Researcher: The target is mRNA-decapping enzyme subunit 1 from Schizosaccharomyces pombe: MEDENILRNAVNLQVLKFHYPEIESIIDIASHVAVYQFDVGSQKWLKTSIEGTFFLVKDQRARVGYVILNRNSPENLYLFINHPSNVHLVDRYLIHRTENQHVVGLWMFDPNDMSRIFNIVKESLLR

The starting minibinder has 64 residues: MPKIKIAEREGVRLTFTRYEDGTLKFKFESINGKNIDPDIAEDMALEYAKEEGVSPRELAKALS

Modelled complex:
């Protein structure tokens, strides 16, 4: 059981590094996340094509970010979270306001993942 | 001379290399242009580790 967790982490990290060699470690994982973007013009959440496993990561420069390995196509999402004030819990979304002022809604199929990931992001950025 | 084995499953290529000094290396690659499914990659690694008599801890070290 513990050996399987160590193996799973090593496999996931090598898979992530195949796509993003600058990633150094995995902080946490949410098994299934759908990505929405808030459209200012229509004032609606629009579902993107990105849906898959969510990895909270740290790169070689100690930057905190997340990767979603898209199950539907090769198009992944990799975004950085620079400040704790850029993330919020609203309804069923983990909201991320990006540096480009886009508003990303992360819809985590397991609601326990939503609160856990939110807290870990806050903790990871307090340093 | 290093001993090399290659397996491919569902668009994932695993290359297993055993060097003469006993060092092991596992490498995953995508061969269909899609993202590597981590569950497929883990299953492939475990299957090869069993065939080669490698423990999960040794395998994790080889993936590092």
């Amino acid at each position: 059981m513990e050996d399987e967790n160590i193996l799973r982490n090593a496999v996931n990290l090598q898979v992530l590094k195949f796509h993003y060699p600058e990633i150094e470690s995995i902080i946490d994982i949410a098994s299934h996340v759908a990505v929405y973007q808030f459209d200012v013009g229509s004032q609606k959440w629009l579902k993107t094509s990105i849906e898959g496993t969510f990895f909270l990561v740290k790169d070689q420069r100690a930057r905190v970010g997340y990767v979603i390995l898209n199950r539907n196509s090769p198009e992944n999402l990799y975004l950085f979270i620079n400040h704790p004030s850029n993330v919020h819990l609203v309804d069923r979304y983990l909201i991320h306001r990006t540096e480009n002022q886009h508003v990303v809604g992360l819809w985590m199929f397991d609601p326990n993942d939503m609160s856990r990931i939110f807290n870990i992001v806050k903790e990871s950025l307090l340093r | 001379m290093p001993k090399i084995k290659i397996a491919e499953r569902e668009g994932v290529r695993l290359t297993f290399t055993r060097y003469e000094d006993g060092t092991l290396k596992f490498k995953f690659e995508s061969i269909n242009g899609k993202n590597i499914d981590p569950d497929i990659a883990e299953d492939m690694a475990l299957e090869y580790a069993k065939e080669e008599g490698v423990s999960p801890r040794e395998l994790a070290k080889a993936l590092s």

Where do they meet?

Modeller: The structures and outcomes here are all computed predictions, not measurements. The binder's third strand and both helices lie against a helical stretch of the target, D3 to H19, while a binder loop reaches target L69 to N76.

Researcher: Binder loop residue N35 touches target H19 and hydrogen-bonds to N70, S73 and N76. Binder L63, in the second helix, meets target A10, V11 and Q14. Does swapping N to V at position 35 and L to Y at position 63 improve the binder?

Modeller: No, it is predicted to be no different. V35 rests against target H19, L69 and P74, while Y63 only grazes Q14. Their separate effects are unknown.

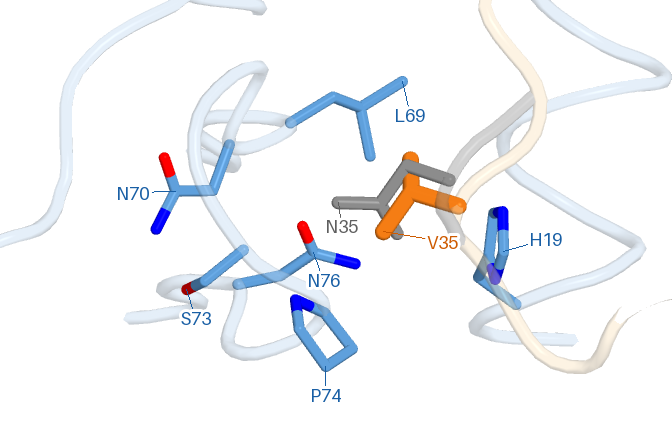
N to V at position 35 (old side chain gray, new orange), with target H19, L69, N70, S73, P74 and N76 in blue. Here and below, any dashes link polar atoms that lie close in one sampled model; some don't hold up in repeat predictions, and the text doesn't count them.

Researcher: In the third strand, F28 touches target V11, and its backbone bonds to Q14. How would F to W at position 28 fare?

Modeller: Likely on par with the start. The placement of W28 is uncertain, so contacts offer no explanation.

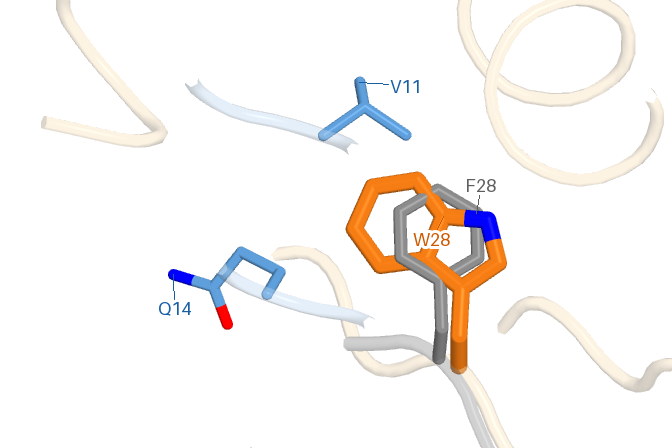
F to W at position 28, with target V11 and Q14.

Researcher: A45, in the binder's first helix, has no stable contact. Is a version with A to L at position 45 better?

Modeller: No, they are modelled as on par. L45 brushes target L7 and V11, perhaps too lightly to matter.

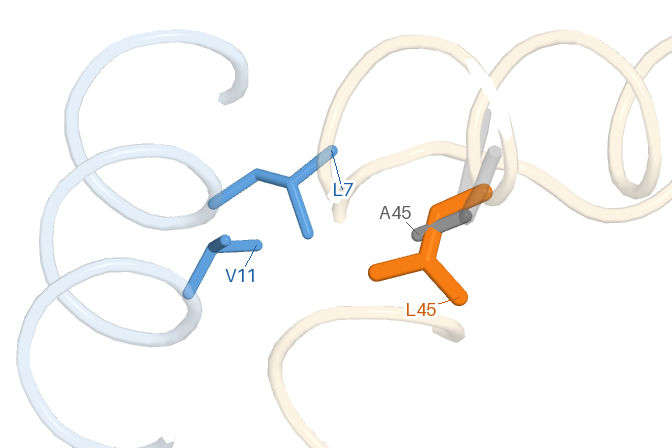
A to L at position 45, with target L7 and V11.

Researcher: Strand residues F26 and F28 both bond to target Q14 through their backbones. Does swapping F to V at position 26 and F to I at position 28 help?

Modeller: Yes, predicted binding is far better, and this becomes the running best. Both bonds persist, and I28 nestles against target V11, Q14 and V15. Smaller, branched side chains may seat the strand more snugly, though neither swap can be credited alone.

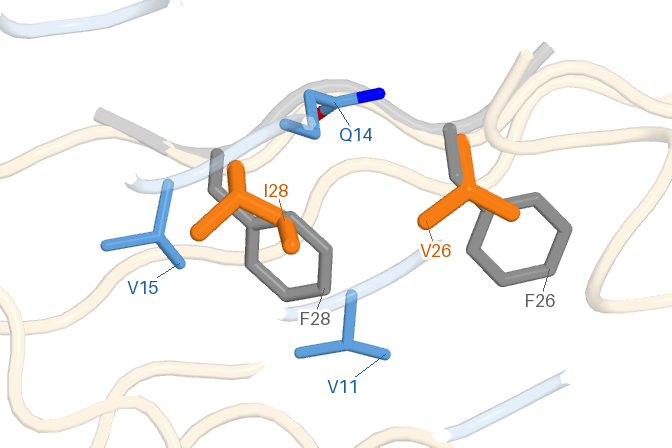
F to V at position 26 and F to I at position 28, with target V11, Q14 and V15.

Researcher: V26 has just that backbone bond to target Q14. How would V to H at position 26 compare with the running best?

Modeller: Likely far worse. H26 presses on target Q14 and hydrogen-bonds to it, while binder I28 loses its hold on V11 and Q14. The ring may push the strand out of place.

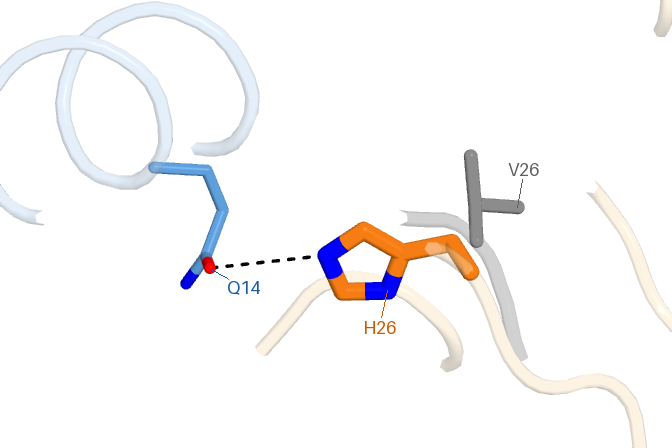
V to H at position 26, with target Q14.

Researcher: R57, in the second helix, forms a salt bridge with target D3. Is the binder better with R to K at position 57?

Modeller: No, they are predicted to be level. K57 has no lasting target contact, suggesting the bridge is dispensable.

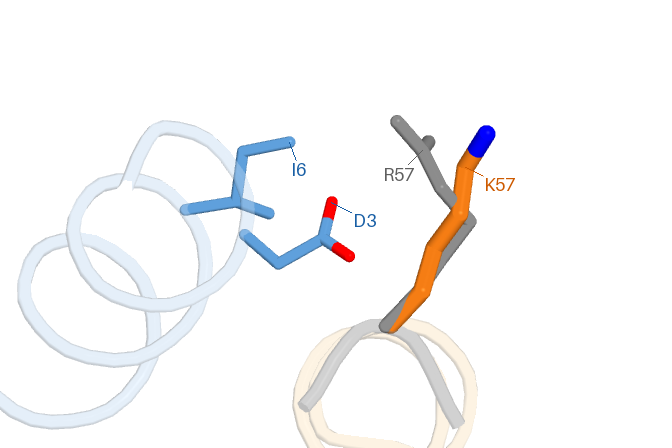
R to K at position 57, with target D3 and I6.

Researcher: I28 touches target V11, Q14 and V15. Does I to L at position 28 make a better binder?

Modeller: No, the prediction is about the same. L28 keeps only target V15, and binder V26 loses its bond to Q14. The contacts don't explain this tolerance.

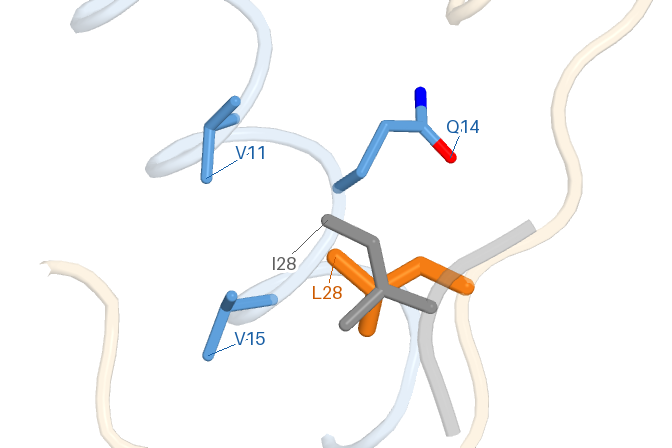
I to L at position 28, with target V11, Q14 and V15.

Researcher: N35 touches target P74 and bonds to N76 and the backbones of N70 and S73. How would N to T at position 35 fare?

Modeller: Likely better, and it is carried forward. T35 keeps the bond to target N76 and lies against L69 and N76, while binder I36 gains a backbone bond to target H19. Threonine may suit this mixed surface by offering both a hydroxyl and a methyl group.

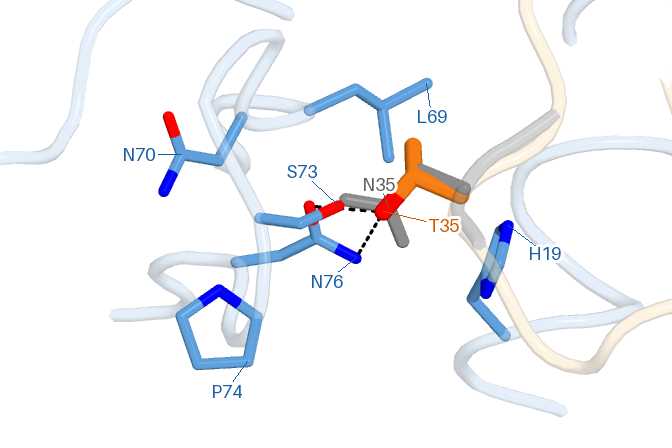
N to T at position 35, with target H19, L69, N70, S73, P74 and N76.

Researcher: A60, in the second helix, sits against target I6 and L7. Is a version with A to F at position 60 better?

Modeller: No, it is modelled as a poorer binder. F60 meets target I6 and A10, while binder L63 loses A10 and binder P56 loses L7. The bulk probably shifts the helix.

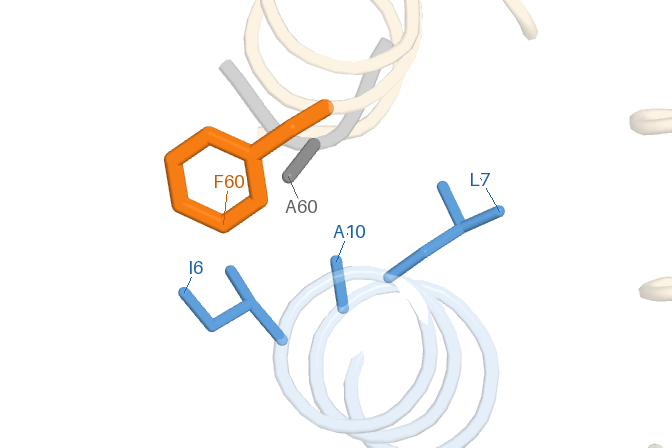
A to F at position 60, with target I6, L7 and A10.

Researcher: P38, in the first helix, touches target L69. Does P to L at position 38 improve things?

Modeller: No, predicted binding is worse, although L38 reaches target N12, V15, F55 and L69. The added contacts don't account for that; proline's compactness or rigidity may matter.

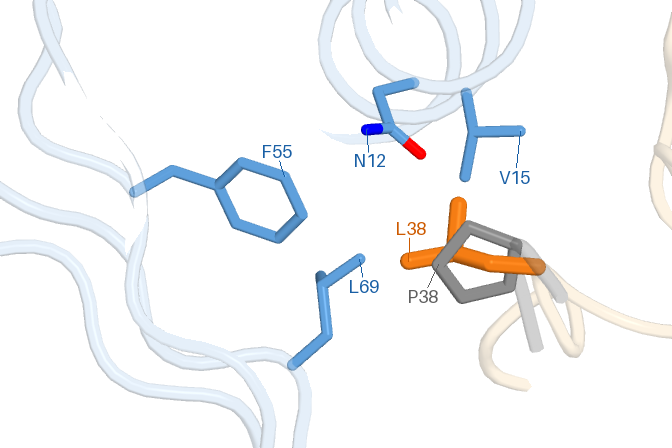
P to L at position 38, with target N12, V15, F55 and L69.

Researcher: Strand residue S30 touches target F18, and binder R57 pairs with target D3. How would S to Q at position 30 with R to Y at position 57 fare?

Modeller: Likely worse. Q30 keeps target F18, and Y57 only skims D3. The binder loop loses its bonds to target N76 and H19, a possible cause that cannot be pinned on either swap.

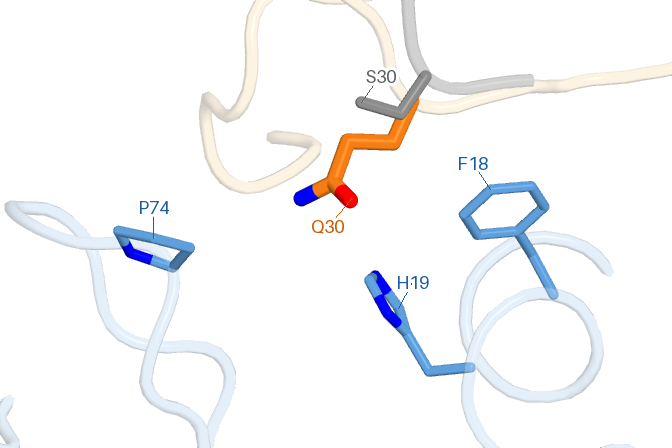
S to Q at position 30, with target F18, H19 and P74.

Researcher: The backbones of V26 and L63 bond to target Q14, and L63 covers target A10 and V11. Is the binder better with V to Q at position 26 and L to T at position 63?

Modeller: No, it is expected to be poorer. Q26 keeps its bond, but T63 hardly reaches those target residues, and binder I28 loses its bond to Q14. Lost hydrophobic cover may contribute, though either swap could be responsible.

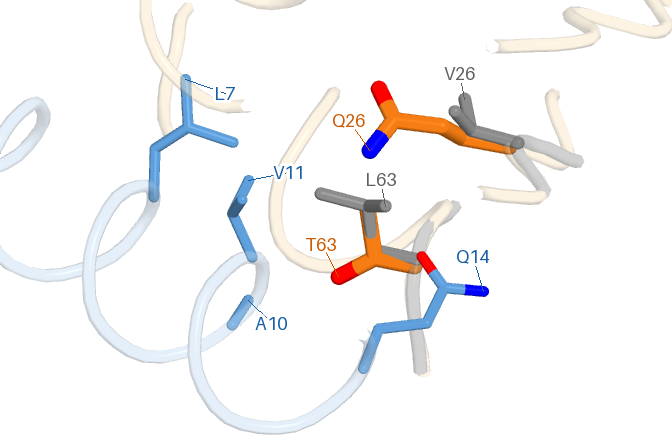
V to Q at position 26 and L to T at position 63, with target L7, A10, V11 and Q14.

Researcher: On the binder strand, K27 grazes target Q14 and E29 leans on target F18. Does swapping K to N at position 27 and E to W at position 29 help?

Modeller: No, the prediction is probably worse. N27 and W29 keep the same partners, leaving the reason unclear.

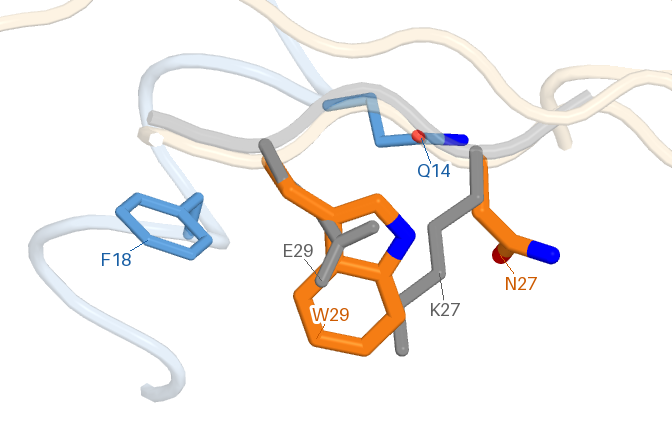
K to N at position 27 and E to W at position 29, with target Q14 and F18.

Researcher: P56, in the second helix, touches target D3 and L7. How would P to K at position 56 fare?

Modeller: Likely on par with the running best. K56 keeps both and adds a salt bridge with target E4, which competing water may make worth little.

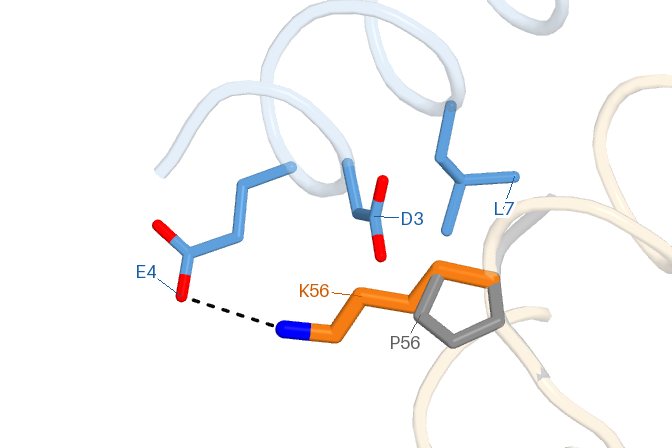
P to K at position 56, with target D3, E4 and L7.

Researcher: E29 rests on target F18. Is a version with E to F at position 29 better?

Modeller: No, they are computed to be on par. F29 also meets target F18, so an aromatic partner apparently adds little.

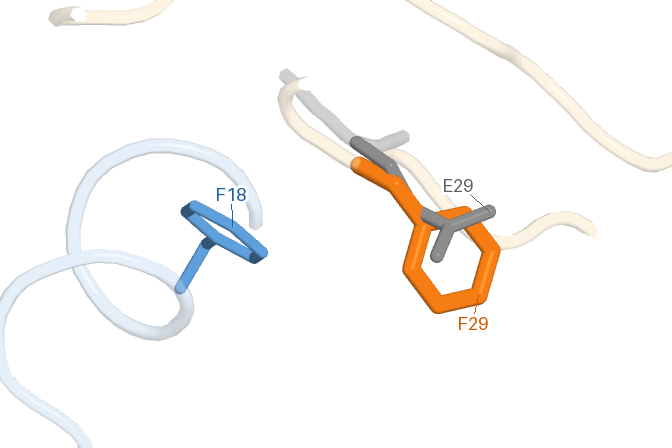
E to F at position 29, with target F18.

Researcher: With P56 against target D3 and L7, does P to L at position 56 make a better binder?

Modeller: Yes, slightly better in the prediction, and it is kept. L56 lies against target D3 and E4, perhaps fitting along the carbon portions of their side chains.

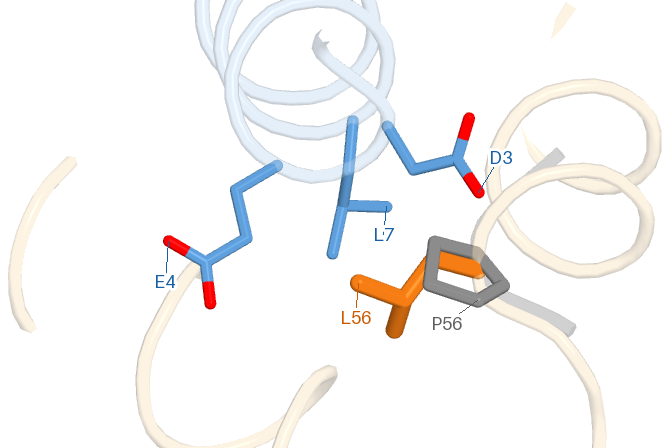
P to L at position 56, with target D3, E4 and L7.

Researcher: Which design ranks best overall?

Modeller: The one carrying V26, I28, T35 and L56, predicted to bind far better than the start, with a confidently modelled interface: MPKIKIAEREGVRLTFTRYEDGTLKVKIESINGKTIDPDIAEDMALEYAKEEGVSLRELAKALS

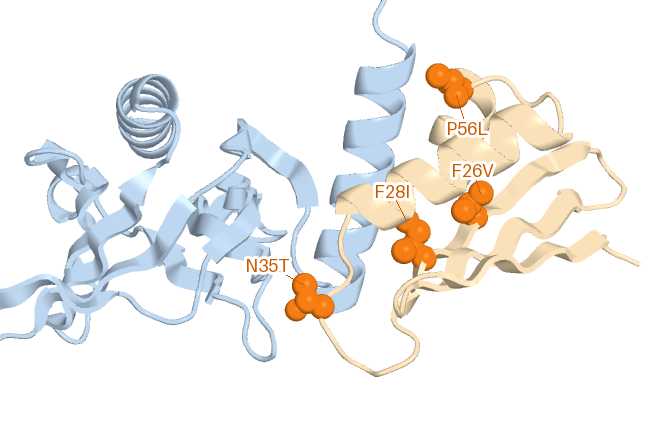
The final complex, with the target pale blue, the binder pale orange and side chains that differ from the start as orange spheres.

Researcher: What does this target want from a binder?

Modeller: Above all, the predictions favor compact aliphatic side chains on the strand beside target V11, Q14 and V15: valine at binder position 26, with isoleucine or leucine at 28. They also favor threonine at 35, facing target L69 and N76, and slightly favor leucine at 56. The best design retains binder L46, L59, A60 and L63 over target I6, L7, A10 and V11, binder I36 against V15 and F18, and binder E42 paired with R8.

The predictions argue against histidine at binder position 26, a bulky ring at 60 and leucine in place of proline at 38. Salt bridges to target D3 or E4 seem optional, and extra contacts alone do not assure better predicted binding.